A surface that mixes acidic side chains with aromatic and small hydrophobic ones sets a binder two chemical tasks: supplying partners for the carboxylates and fitting against the nonpolar patches between them. That was the problem posed by this site on a DUF7738 domain-containing protein from Herbaspirillum.

Target sequence: MQEHIITSYVGVGPLKFGMTRDEVHQILGEPLSVDKSWCSEELTEYWSENGLQLTYSETDERLLEISLYPNLQNVQLNGLKLFEVPGRYAFKVLHDWDDAPLAIAGATIFLKLGLAAGGFLHDDDDDKAIAVFAKGRWDDFA

Starting nanobody: QVQLVETGGGLVQPGGSLRLSCTASGFRLSPFKVTWYRQAPGKQRELVAVISNLGLNINYTDSVRGRFTISRDNTKNMVYLQMNSLKPEDTAVYYCNVFPRDSWGQGTQVTVSS

Predicted complex (target, then binder):
Amino acid sequence: MQEHIITSYVGVGPLKFGMTRDEVHQILGEPLSVDKSWCSEELTEYWSENGLQLTYSETDERLLEISLYPNLQNVQLNGLKLFEVPGRYAFKVLHDWDDAPLAIAGATIFLKLGLAAGGFLHDDDDDKAIAVFAKGRWDDFA
Amino acid sequence: QVQLVETGGGLVQPGGSLRLSCTASGFRLSPFKVTWYRQAPGKQRELVAVISNLGLNINYTDSVRGRFTISRDNTKNMVYLQMNSLKPEDTAVYYCNVFPRDSWGQGTQVTVSS
């Protein structure tokens, strides 16, 4: 994927929430590694160490979260290039779009935008992360 | 170059507290799930606690739930394990592990003794 355009609660580029692993693999090819860990029953697939990570639901292995990192090209929401502007500016714009986010364990959940952001106020740009999620996934923190 | 270093172990009496740290150098922890394991003499290494890349998913083994707290500070490139109400059965070498990189530290000894 050369472009990572976020559409809140829908997906990122050609990746849509609710896709099966097979549908995702037809778009992205085989993942570099797969995490079937004890942390959750949710399977996570990785296409790089610090790039694209996809998480699938426990019950039916349908895509429910897409994690995005600064190695990815053209990551954007509503025209904001999240990893290509200063982190404090990006964070301010996200907060302007959702004025009641939830702060959890060093991440900020923007439920109005369907994403969580971490590391945007850090000095090291490599700490930035975006998790784009399906409707309902993080509502319990609200 | 690429290292994980655990610190904060020591000798403590039952009911005491310790805070373990796992520090990464040569890479950033932000994209990675971090797991604490422990290994007592003559036993298999066991899972203790895990924290996801953004900290939104956390889990504990049943024997430490309510007593141990895992947290991360990606600014400092560190993961912590706060251990309260320590018991003799918590005596072990504690290790951190980073996935998918599959990197391990050298471990830090925790000894809980009267």

Nothing was measured in a lab, so every structure and effect here is a computed prediction. Numbering is sequential along each chain, with no antibody scheme. Mutations are always in the nanobody, and each design was compared with the parent sequence, meaning the best one up to that point.

The first design was S30I in CDR1, where serine had touched target D127 and hydrogen-bonded to its backbone. It was predicted to bind more tightly and became the parent sequence. Isoleucine gave up the bond but reached target A129 as well as D127, so the extra nonpolar contact probably outweighed the loss.

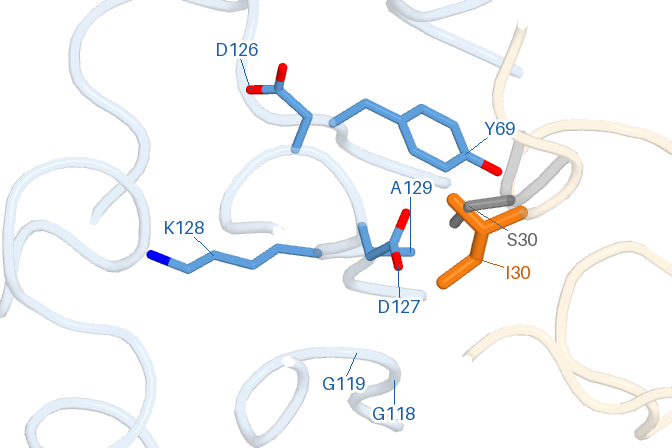
S30I near target D127 and A129, with the old side chain gray, the new one orange and target residues blue. The close-ups each come from a single predicted structure, whose polar contacts are dashed; the text counts only contacts that most of the models share.

N53L and F99Y came together. N53 in CDR2 had hydrogen-bonded to target Y69, while F99 in CDR3 lay against target S33, V34, D35 and Y46. The pair was expected to hurt badly. L53 rested on Y69, and Y99 left S33 but bonded to the target's V34 backbone. These modest changes did not explain the drop, and neither mutation could be blamed alone.

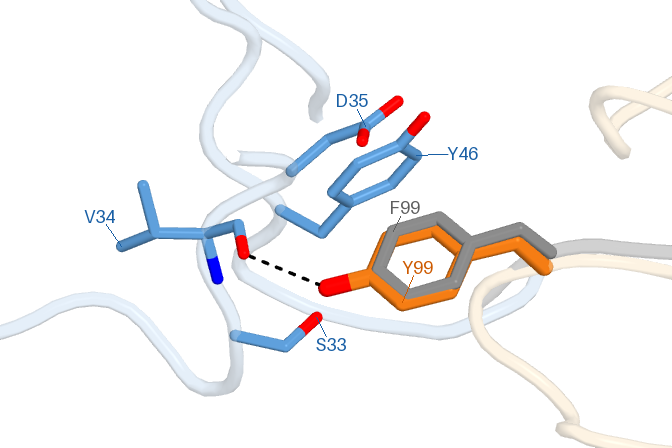
F99Y beside target S33, V34, D35 and Y46.

P100H replaced a CDR3 proline that sat against target Y46 and E49. Predicted binding became much weaker. Histidine only grazed target S33, and the neighboring binder R101 stopped packing against E49, though binder K33 gained a bond to target T44. Proline may have supplied both a snug fit and the loop's shape.

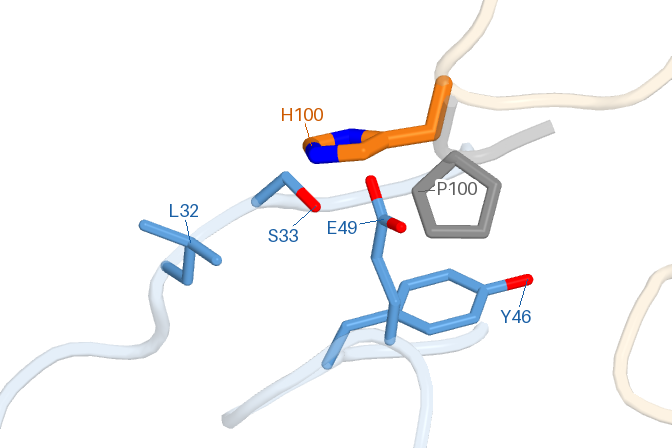
P100H with target S33, Y46 and E49.

F32W enlarged a CDR1 ring that rested on target E49. This design was predicted to bind far more weakly. Tryptophan added contact with target Y46, but binder P100 and R101 lost their packing on E49, and binder R28 lost its salt bridge to target D124. The larger ring likely crowded its neighbors.

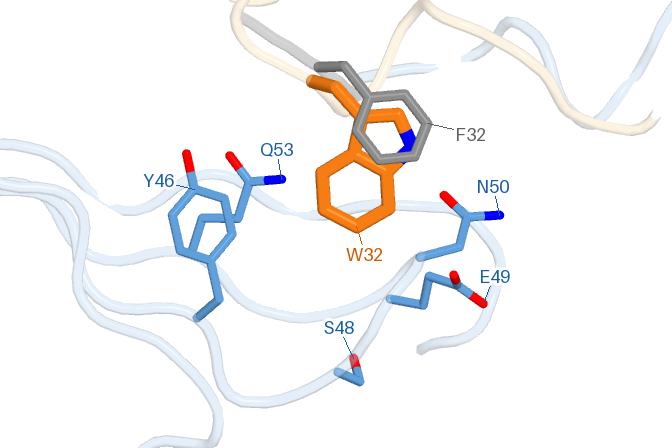
F32W near target Y46 and E49.

F32H changed the same ring on target E49, alongside N57S in CDR2, where asparagine had brushed target E42, R137 and W138. Together they were expected to help, and both entered the parent sequence. H32 kept the packing and added a hydrogen bond to E49, S57 remained peripheral, and binder N53 gained a bond to target S67. A compact donor beside a carboxylate was a plausible reason, although neither mutation was tested alone.

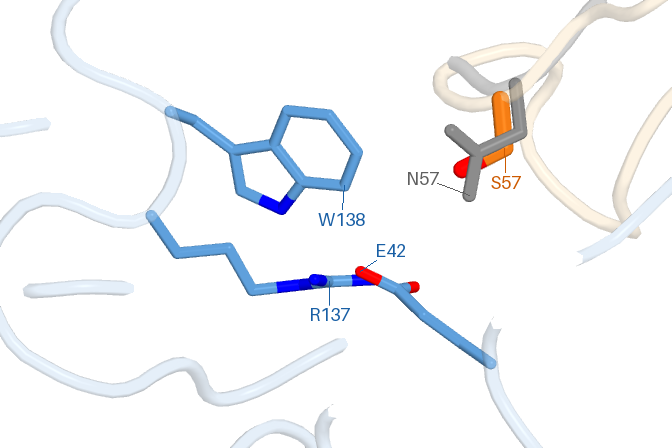
N57S near target E42, R137 and W138.

Two CDR2 mutations followed, V50Y and N53Y. The valine had touched target C39, and the asparagine had bonded to target S67 and Y69. Weaker binding was predicted for the pair. Y50 met target W38 and bonded to E41, while Y53 bonded to target E65 and S67 and leaned on Y69. The contacts looked richer, so they offered no clear explanation, though two large rings may have been awkward to accommodate.

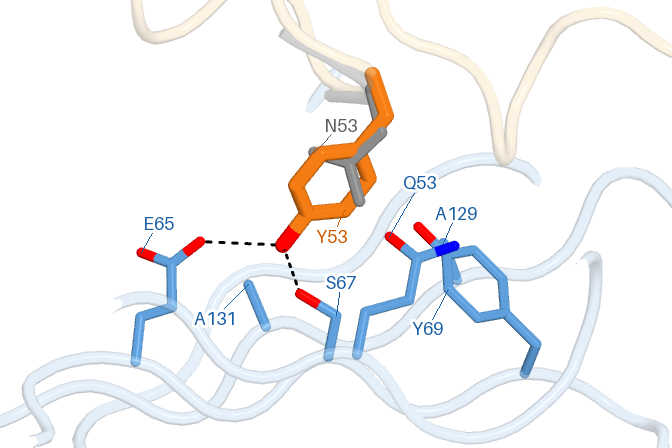
N53Y among target E65, S67 and Y69.

V34A trimmed a CDR1 residue with no consistent target contact. Predicted binding was essentially unchanged, and the parent sequence stayed. Alanine made no lasting contact either. The bond from binder N53 to target S67 disappeared, as did the contact of binder L54 with target A116, at no evident cost.

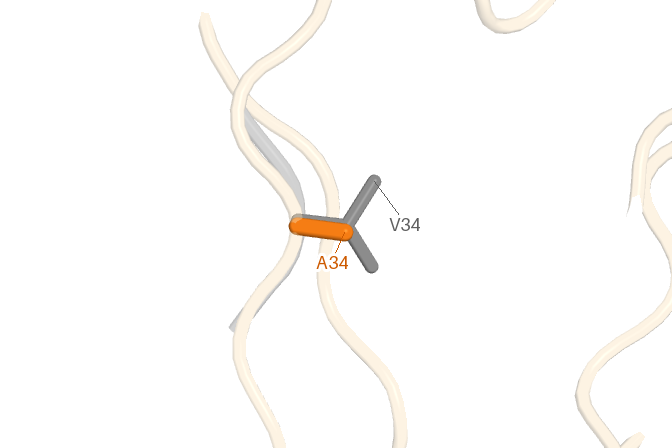
V34A, with no target residue close enough to be drawn.

N53P removed the side chain that bonded to target S67 and Y69. The result was predicted to bind more tightly, so proline was carried forward. It only skimmed target Q53 and Y69, leaving the gain unexplained by contacts. Proline may have stiffened CDR2 in a useful shape, something the earlier leucine and tyrosine could not offer.

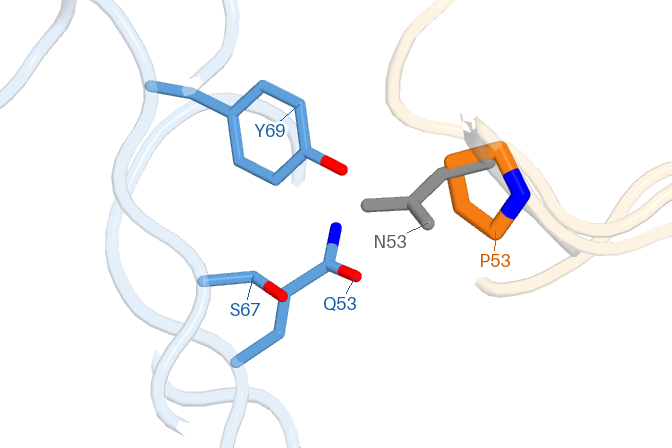
N53P beside target Q53, S67 and Y69.

Next door, L54Y replaced a leucine seated on target A116 and A129. The mutation was expected to hurt severely. Tyrosine left A116, lay against target Y69 and A129 through A131, and bonded to the backbone of I130 and A131. Its rigid, polar-tipped ring probably fitted the alanine patch poorly despite those bonds.

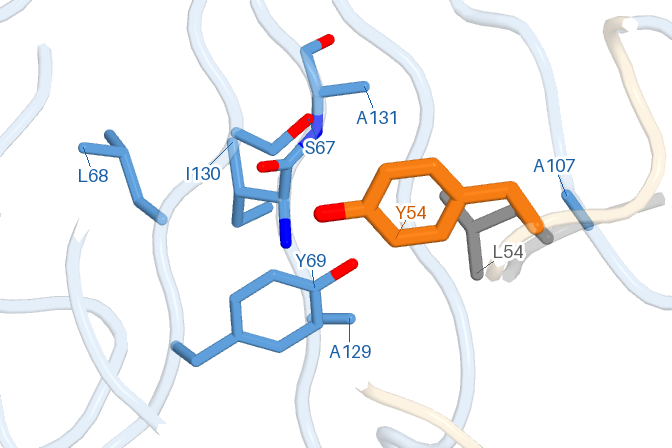
L54Y with target Y69, A129, I130 and A131.

I30T was paired with N59S. I30 had covered target D127 and A129, and N59 in CDR2 had touched target C39 and bonded to its backbone. The design was predicted to bind about as well as the parent sequence and was not kept. T30 traded A129 for a bond to D127, while S59 touched C39 without bonding. New packing by binder P31 and L54 may have offset the losses.

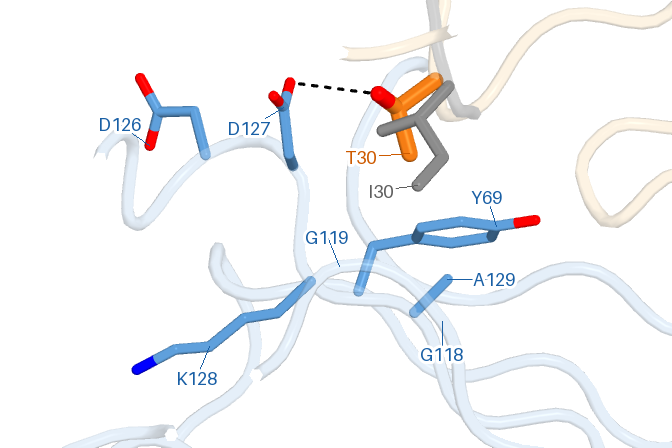
I30T near target D127 and A129.

L56H altered a CDR2 leucine nestled among target I104, I109, W138 and F141. A large loss of affinity was predicted. Histidine kept the aromatic partners but lost both isoleucines, and binder L54 came away from its alanines. A polar ring was probably ill suited to such a greasy cluster.

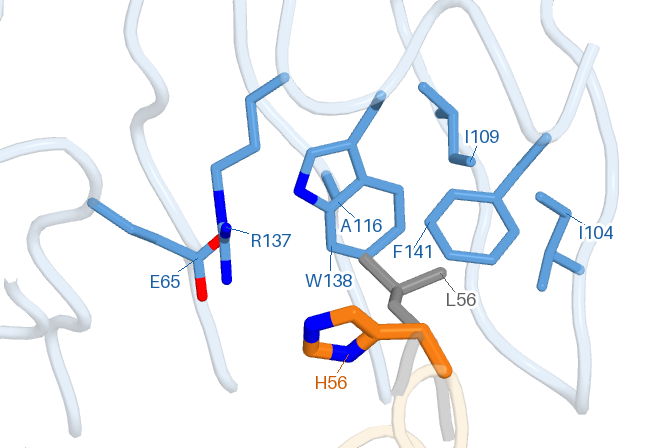
L56H among target I104, I109, W138 and F141.

I30S and L54M changed the residue on target D127 and A129 and the one on target A116 and A129. No real change in binding was expected, and the parent sequence stood. S30 regained its backbone bond to D127, while M54 spread over target A107, A116, A117, A129 and A131. Since serine had earlier trailed isoleucine, flexible methionine may have compensated, but it was never tested alone.

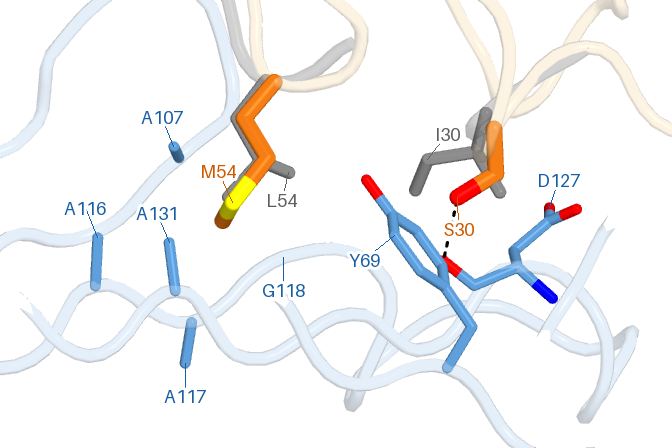
L54M and I30S with target A107, A116, D127 and A131.

V50I lengthened a residue that by then had no regular target contact. It was predicted to make little difference and was set aside. Isoleucine only brushed target S37 and W38, probably too lightly to matter.

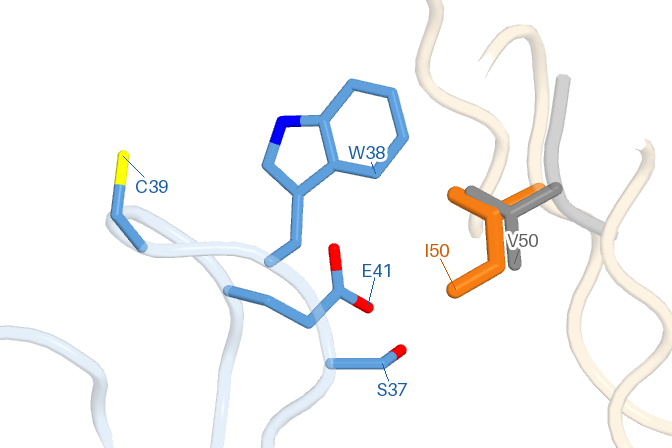
V50I near target S37 and W38.

K33G and N59L removed CDR1's salt bridge to target D35 and the bond to the target's C39 backbone. This combination was expected to hurt. Glycine scarcely reached target Y46, while leucine lay on target W38, C39 and E41. The added packing apparently did not repay the lost polar contacts, though the two effects could not be separated.

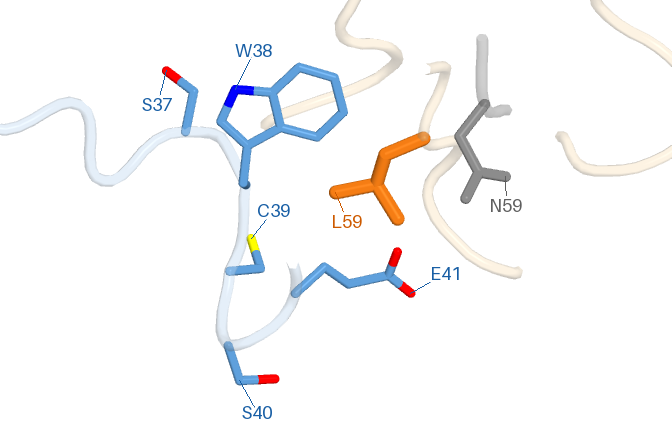
N59L beside target W38, C39 and E41.

S57D and N59R put charges where serine had grazed target R137 and W138 and asparagine had bonded to target C39. Predicted binding stayed about level, so neither was kept. Both new residues found a target tryptophan, W138 for D57 and W38 for R59. R59 also formed a salt bridge to target E58, but D57 sat near the like-charged target E42, so gains and penalties may have canceled.

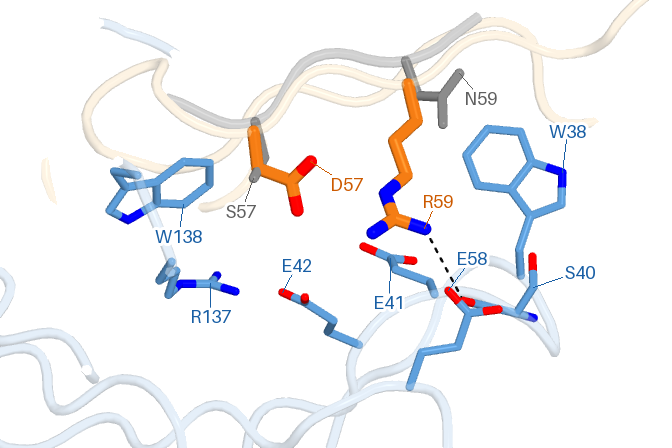
N59R and S57D with target W38, E42, E58 and W138.

K33N changed only the lysine that lay against target D35 and paired with its charge. It was predicted to bind more weakly. Asparagine bonded to target Y46 instead, and binder S57 and N59 picked up contacts around target C39 and W38. Taken with the glycine design, this suggested that the salt bridge was hard to replace.

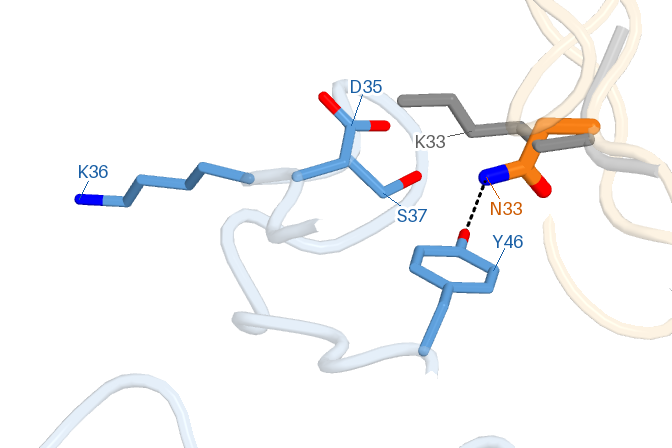
K33N near target D35 and Y46.

L54S shrank the leucine on target A116 and A129. Much weaker binding was predicted. Serine made only glancing contact with target E65, A105 and A107, and a new contact between binder I30 and target Y69 did not rescue it. It was probably too small and polar to cover the alanine patch.

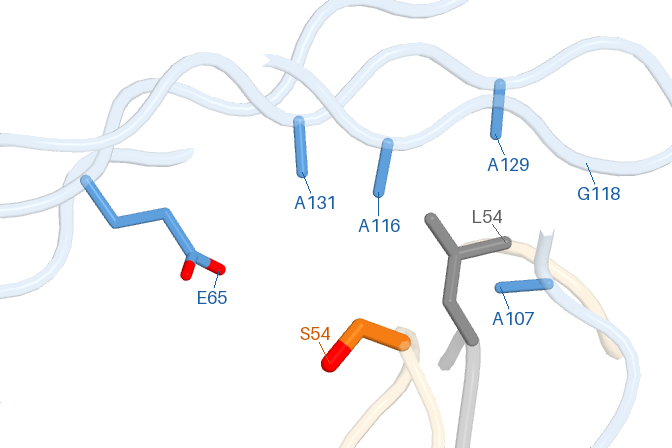
L54S with target E65, A107, A116 and A129.

The best design overall carried S30I, F32H, N53P and N57S. It was predicted to bind far more tightly than the starting nanobody, with a confidently modeled interface.

Final sequence: QVQLVETGGGLVQPGGSLRLSCTASGFRLIPHKVTWYRQAPGKQRELVAVISPLGLSINYTDSVRGRFTISRDNTKNMVYLQMNSLKPEDTAVYYCNVFPRDSWGQGTQVTVSS

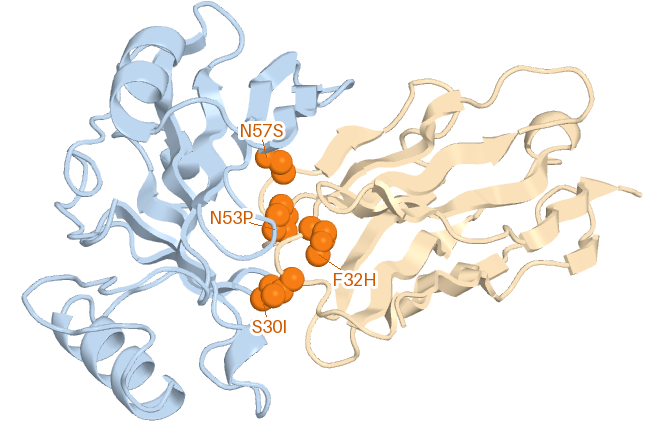
The final complex, with the target pale blue, the binder pale orange and side chains that differ from the start as orange spheres.

For this target, the predictions favored aliphatic side chains on the nonpolar patches: leucine at binder position 56 among target I104, I109, W138 and F141, leucine or possibly methionine at 54 over the alanines, and isoleucine at 30 reaching target A129. The acidic residues were best served by lysine at binder position 33 for target D35 and, less certainly, histidine at 32 for target E49. Binder R28 and R101 also formed salt bridges but were never mutated.

Proline was favored at binder positions 53 and 100, and F99 remained against target Y46, while 57 and 59 appeared more forgiving. The predictions argued against tryptophan at 32, histidine at 56 or 100, tyrosine or serine at 54, and losing the charge at 33. Extra hydrogen bonds did not reliably help, especially when they displaced well-fitted nonpolar packing.